Designing a Minibinder for a GreA/GreB Domain Protein

The target is a transcription elongation factor GreA/GreB C-terminal domain-containing protein from Bacillales.

Target sequence: MNHSNLSREFYAQQLVYIDENIKDLTTLYLSSTPIQDRIKHFFNLYVLEVEELLSENGKKGFISLFHKVFIGTKVTVLLEEDNETEDFVICLPEQSNPDSGFISFLSPVGRQLLLRNLGEQLLLKIPTGDLQVTIRDISYVGDLLEMEERYKEA

Starting binder: MSELERDAVRYAKAFLSGFGDIEAEEEEDSEEARYYRELRERLLEYLRETGARLNLRAILALARAR

The two are predicted to dock like this:
Amino acid sequence: MNHSNLSREFYAQQLVYIDENIKDLTTLYLSSTPIQDRIKHFFNLYVLEVEELLSENGKKGFISLFHKVFIGTKVTVLLEEDNETEDFVICLPEQSNPDSGFISFLSPVGRQLLLRNLGEQLLLKIPTGDLQVTIRDISYVGDLLEMEERYKEA
Amino acid sequence: MSELERDAVRYAKAFLSGFGDIEAEEEEDSEEARYYRELRERLLEYLRETGARLNLRAILALARAR
Repeated sequence: MNHSNLSREFYAQQLVYIDENIKDLTTLYLSSTPIQDRIKHFFNLYVLEVEELLSENGKKGFISLFHKVFIGTKVTVLLEEDNETEDFVICLPEQSNPDSGFISFLSPVGRQLLLRNLGEQLLLKIPTGDLQVTIRDISYVGDLLEMEERYKEA
Repeated sequence: MSELERDAVRYAKAFLSGFGDIEAEEEEDSEEARYYRELRERLLEYLRETGARLNLRAILALARAR
């Protein structure tokens, strides 16, 4: 289901969400003031990227949603050492369900994947060490996330 | 399920949900950070004892455990 107007609405609402909630969310999920400040600065940059996304000539959807990881994208990651892939949907904290690959944008994995580019290689920090991974695919899935929000209003 | 496995599962779930923040655990001196540091050590101990590979897939499998 391809709904370019829905993706514009999704990211416009996301800017409002971040503006209203990011301070409280970082306090809730991150206990260290230096880390909270670091994450706050990161999300200032993230907001600029979303604003640039919304400035695209988006007649047929946003091209950047296939090239860069945003909240509301599904990311396929190649685990280089295992030559296997994993899918993650980067979502809001309340939508997190690790069993299905839905991870919060504030989680360690989610934060490390945000704004990464398609094809980018990175060292993903996990509890057991660093893993070399490659971003193999990025796709918009915000419509699935928005369907829950709309039903709450009914 | 042993206490060690239960702790390992708890940390794996926390790491994927946003609570098990490795940077905070290494940089902070708080009760919460100490708690998660201890759980992370239990995860590492569990993986070593079971012979599991120390990779993301092993952590994901633990997070999906009942």

All structures and outcomes here are computed rather than measured, with each predicted complex scored at its binding interface.

1. Binder L56, on helix 4, packs against target L79, F88 and I126. What does the mutation L56F do? Result: The candidate is superior to the start by the score and becomes the best design so far. F56 keeps those partners and adds target V109, L124 and L131, so the larger ring probably fills this hydrophobic pocket more completely.

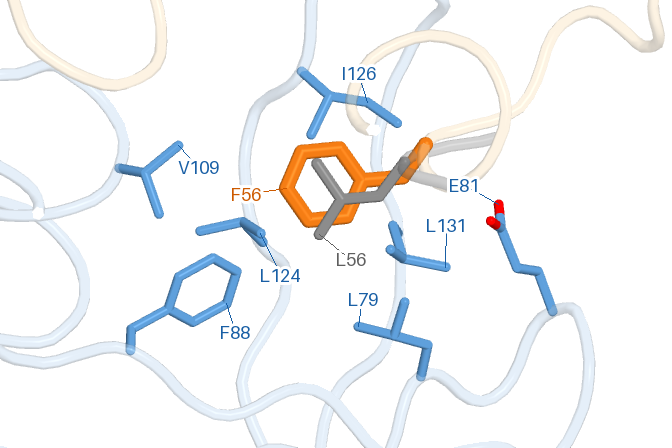
L56F near target L79, F88, L124 and I126, with the old side chain gray, the new one orange and target residues blue. Only one of the repeated predictions is pictured each time, with dashes for its possible hydrogen bonds; the description keeps to bonds found in a majority of the models.

2. On binder helix 1, S17 touches target P98, while R64 on helix 4 forms a salt bridge with target E86 and contacts P98 and D99. How does S17T/R64N fare? Result: By the score it is inferior to the best design so far, and it is dropped. T17 adds target S96, but N64 has only a hydrogen bond to the D99 backbone. The shorter reach at 64 may matter, though neither mutation is isolated.

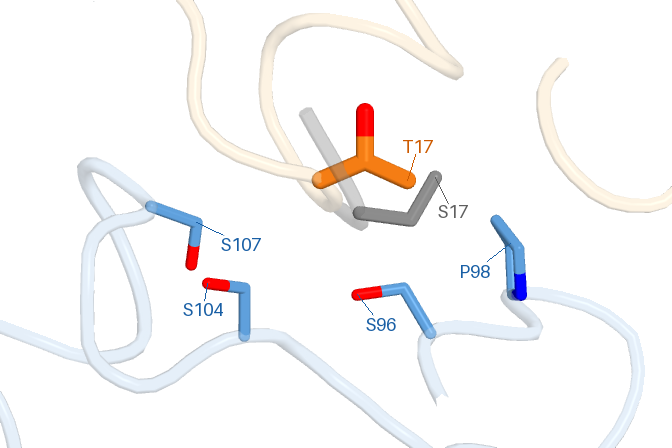
S17T beside target S96 and P98.

3. Binder S17 rests on target P98, and L43 on helix 3 rests on target P127. What follows from S17Y/L43K? Result: The pair is far inferior by the score and is discarded. No reliable binding arrangement is predicted. Tyrosine may crowd the site, or lysine may spoil a nonpolar contact.

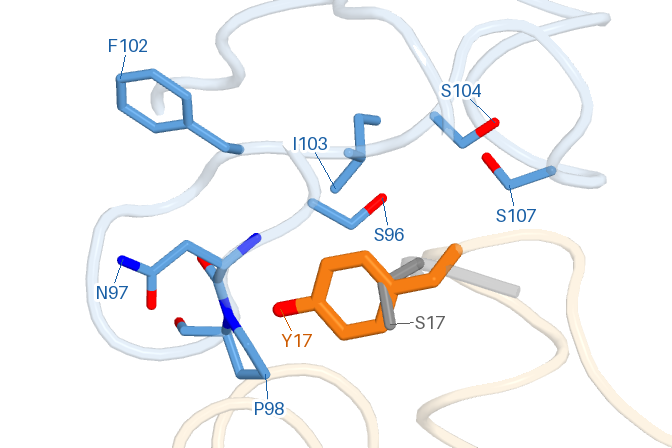
S17Y among target S96, P98 and I103.

4. Binder R57, on helix 4, forms salt bridges with target D82 and E86. How does R57H compare? Result: Histidine is inferior by the score, so arginine stays. H57 hydrogen-bonds to target D82, E84 and E86, but being mostly uncharged, it probably complements this acidic patch less well.

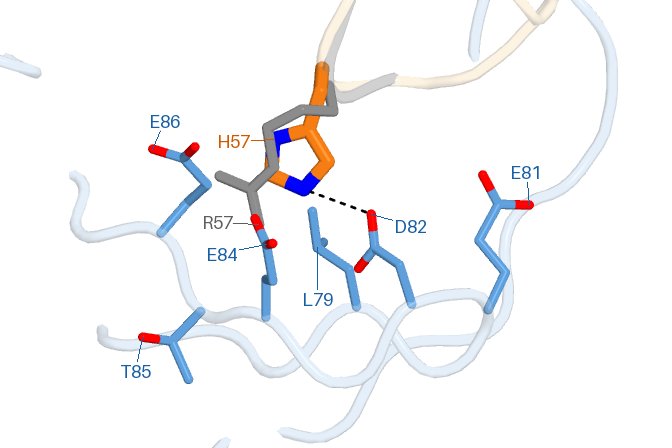
R57H near target D82, E84 and E86.

5. Binder I59, on helix 4, leans against target P127. What happens with I59Y? Result: The score marks it as far inferior, and it is rejected. The model cannot place the binder with confidence, perhaps because the bulky ring has no room beside the proline.

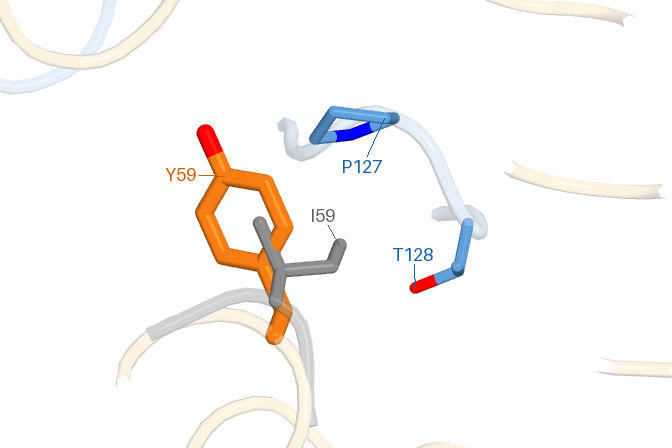
I59Y beside target P127 and T128.

6. What about I59V, at that same contact with target P127? Result: The candidate is about level by the score, and I59 remains. Valine still touches P127, although binder L43 no longer does. A compact, branched side chain seems sufficient here.

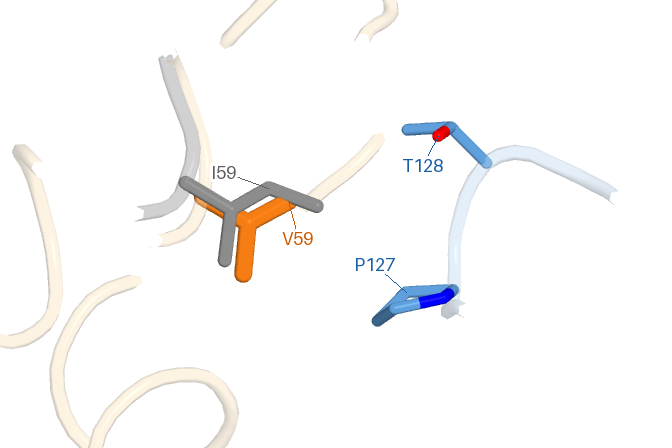
I59V beside target P127 and T128.

7. Binder F15, on helix 1, lies against target P108, V109, I126 and P127, while L60 on helix 4 touches target E86 and F88. How does F15Y/L60Y do? Result: It is far inferior by the score and is set aside, with no dependable complex predicted. A buried hydroxyl at 15 or extra bulk at 60 could be responsible.

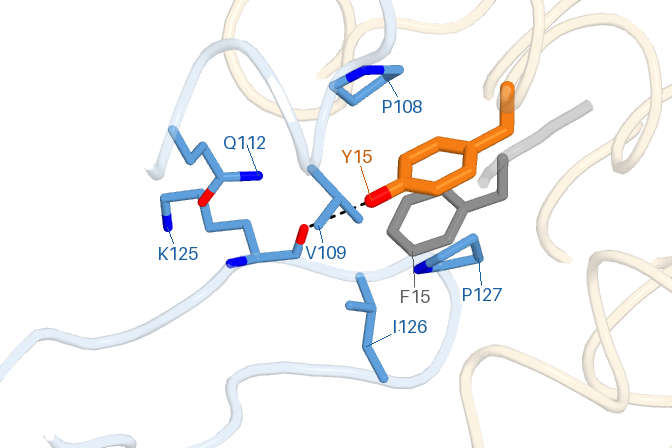
F15Y among target P108, V109, I126 and P127.

8. Binder L16, on helix 1, contacts target P98, I103 and V109. What is the effect of L16F? Result: Superior by the score, this candidate becomes the best design so far. F16 keeps I103 and V109 and trades P98 for target F88. Aromatic packing against F88 plausibly extends the hydrophobic cluster that binder F56 also joins.

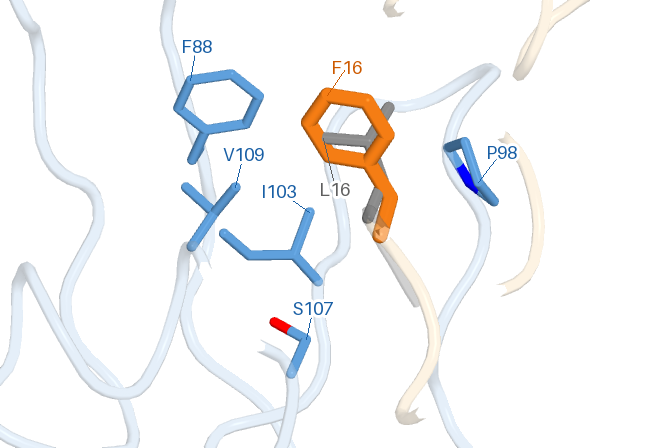
L16F near target F88, I103 and V109.

9. Binder R57 pairs with target D82 and E86 and also touches L79, E81 and T85. Where does R57Q lead? Result: The mutation is inferior by the score and is not kept. Q57 hydrogen-bonds to target E84 and E86 but cannot form salt bridges. Together with histidine, this suggests that the positive charge matters.

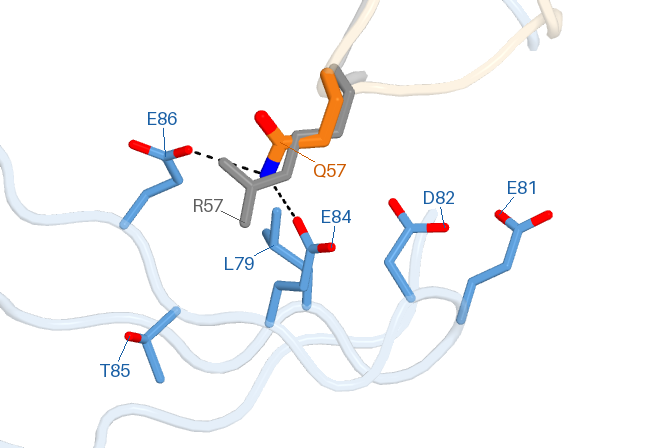
R57Q near target D82, E84 and E86.

10. Binder D21, in a loop, forms salt bridges with target R38 and R111, and binder L43 touches target P127. What comes of D21N/L43P? Result: By the score the candidate is far inferior, and it is abandoned. Its placement on the target is uncertain. Asparagine removes a complementary charge and proline may disrupt helix 3, so either could explain the loss.

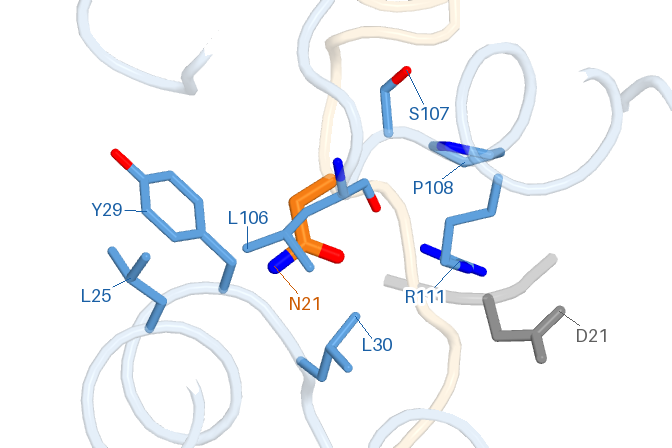
D21N, laid onto the earlier design's pose, near target Y29, L106 and R111.

11. Binder E27, on helix 2, touches target P34, and binder L60 touches target E86. How does E27K/L60E compare? Result: It is inferior by the score, and neither mutation is retained. K27 makes no lasting contact, while E60 sits close to the similarly charged E86. Repulsion is a plausible cause, but the two effects cannot be separated.

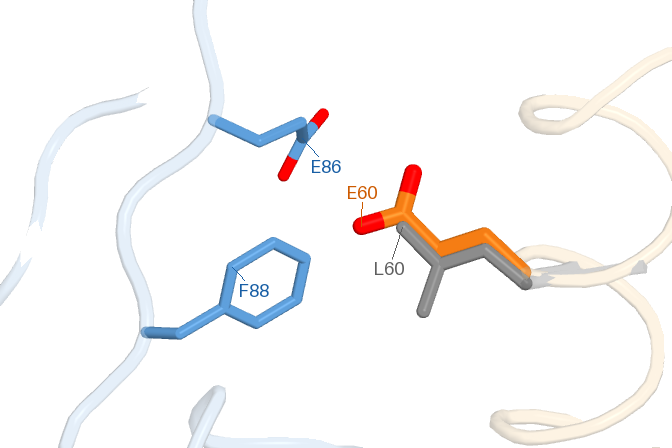
L60E near target E86 and F88.

12. Binder L47, on helix 3, only grazes target T128. What does L47V do? Result: The candidate is far inferior by the score, so leucine stays. V47 has no persistent target contact, but so small a change hardly explains the outcome. Valine may instead disturb the binder's own helix or core.

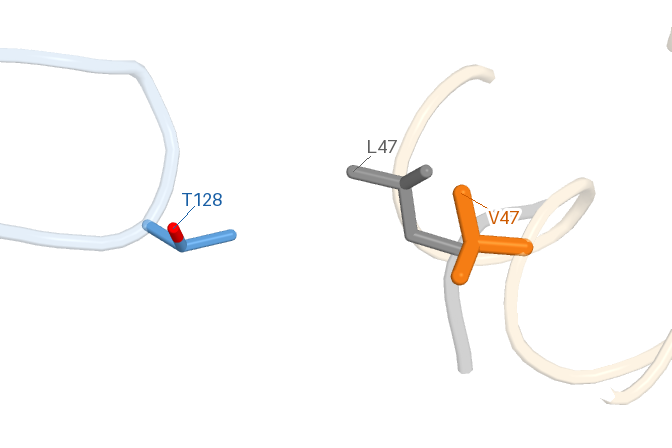
L47V near target T128.

13. Binder F56 sits among target L79, F88, L124, I126 and L131. What happens with F56Y? Result: Tyrosine proves far inferior by the score and is rejected. Y56 loses L124 and its backbone hydrogen bond to target E81, and now touches E86. The hydroxyl probably suits the nonpolar pocket poorly and shifts the ring.

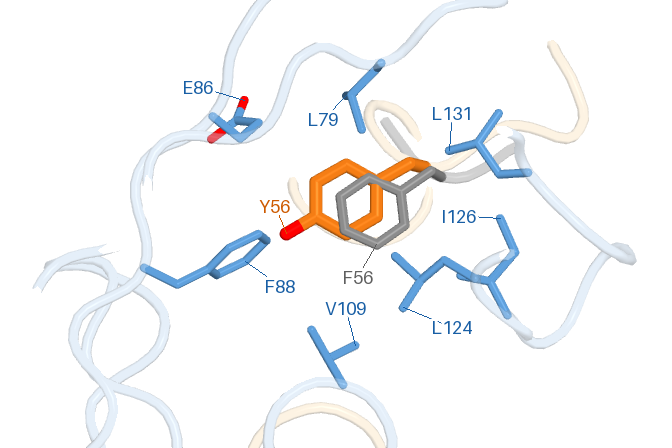
F56Y among target L79, E86, F88 and L124.

14. Binder R64 pairs with target E86, hydrogen-bonds to the P98 backbone and touches D99. How does R64E fare? Result: The charge reversal is inferior by the score and is dropped. E64 loses both polar bonds and lies against the acidic D99, where repulsion is the likely cost.

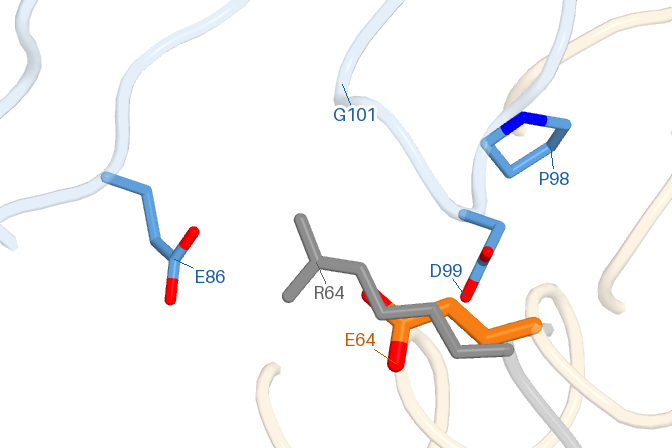
R64E near target E86, P98 and D99.

15. Binder S17 just brushes target S96, S104 and S107, while N55 on helix 4 hydrogen-bonds to target E81 and T128. What follows from S17V/N55P? Result: The pair is superior by the score and carries forward as the best design so far. V17 packs against target S96, P98 and I103, P55 rests on T128, and binder residues 15, 16 and 18 gain backbone hydrogen bonds to target V109 or S107. Valine may seat helix 1 more snugly and proline may steady the start of helix 4, but neither can be credited alone.

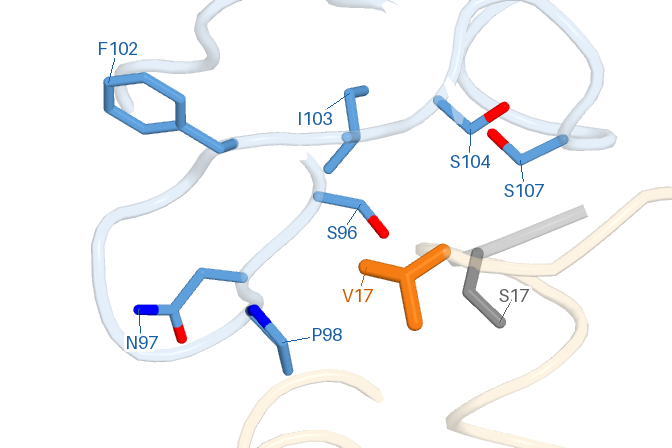
S17V among target S96, P98 and I103.

16. Binder R64 still bridges to target E86 and contacts P98 and D99. What is the effect of R64M? Result: The score is essentially unchanged, and R64 remains. Methionine gives up the polar bonds but still packs against P98 and D99. A long side chain without negative charge may be enough here.

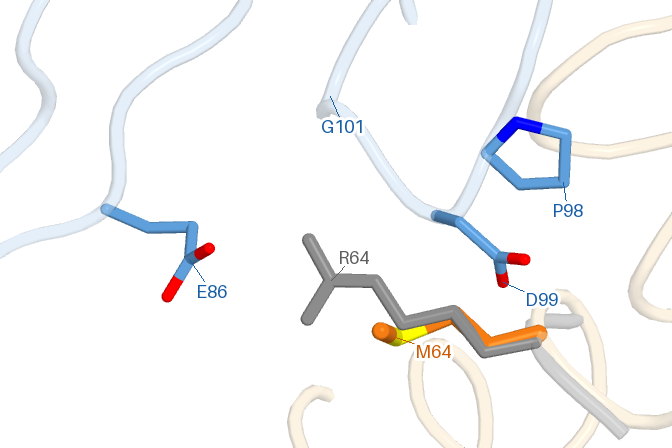
R64M near target E86, P98 and D99.

17. Binder F56 contacts target L79, F88, L124, I126 and L131. How does F56I compare? Result: Isoleucine is inferior by the score and is not adopted. It loses F88 and L124, suggesting that it underfills the pocket. Of the four residues tried here, only phenylalanine reaches L124.

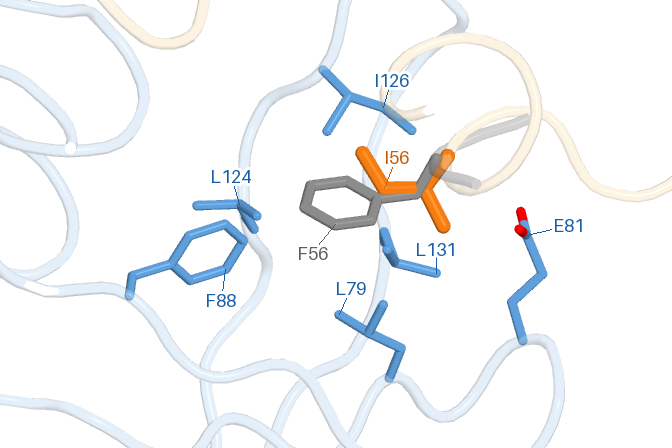
F56I among target L79, F88, L124 and I126.

18. Binder E23, on helix 2, lies against target K125, and binder R64 contacts target E86, P98 and D99. What comes of E23M/R64M? Result: This candidate is inferior by the score and is discarded. M23 makes no consistent contact, and M64 touches only D99. Since R64M alone changed little, E23M is the likelier cause, perhaps by removing an acid near the lysine.

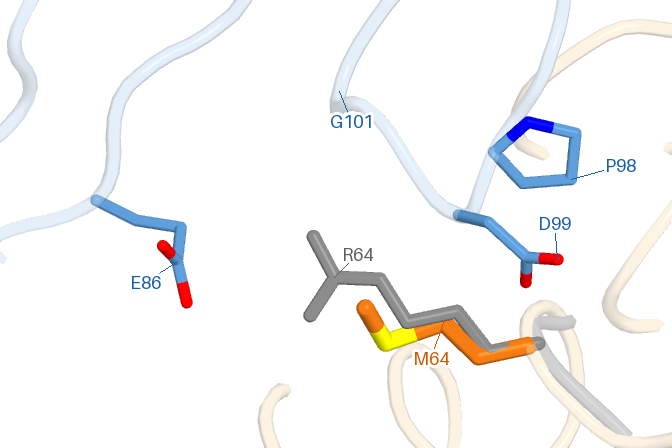
R64M, from the paired mutation, near target P98 and D99.

19. Binder E28, in a loop, hydrogen-bonds to target S31. What does E28V do? Result: The two designs are about equal by the score, so E28 stays. V28 packs against target L30, S32 and I35, and these contacts apparently offset the lost hydrogen bonds.

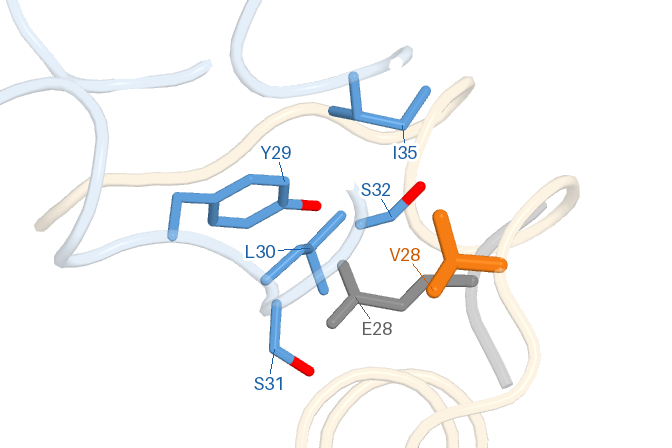
E28V near target L30, S31, S32 and I35.

The best design overall is candidate 15, which carries L16F/S17V/N55P/L56F. It is far superior to the start by the score, and its interface is predicted with confidence.

Final binder: MSELERDAVRYAKAFFVGFGDIEAEEEEDSEEARYYRELRERLLEYLRETGARLPFRAILALARAR

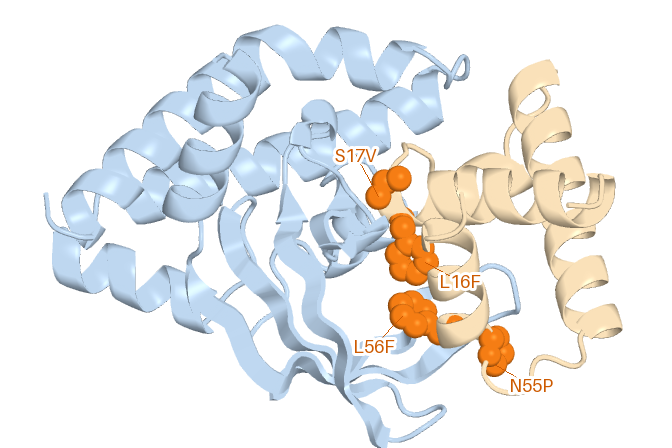
The final complex, with the target pale blue, the binder pale orange and side chains that differ from the start as orange spheres.

The predictions favor a hydrophobic center with complementary charges around it. Phenylalanine suits binder position 56, in the pocket of target L79, F88, L124, I126 and L131, and position 16, against target F88, I103 and V109. Binder 59 needs a compact residue such as isoleucine or valine beside target P127, and binder 57 does best with arginine facing target D82 and E86. V17 and P55 are favored as a pair. Binder F15, D21, E23, L43 and L60 are worth preserving, though they were changed only alongside other mutations. Positions 28 and 64 are more forgiving, accepting valine and methionine respectively.

The predictions argue against tyrosine at binder 56 or 59, a smaller side chain at 56, loss of the charge at 57, and acids facing target D99 or, less certainly, E86. They also disfavor valine in place of binder L47, even though that residue scarcely meets the target.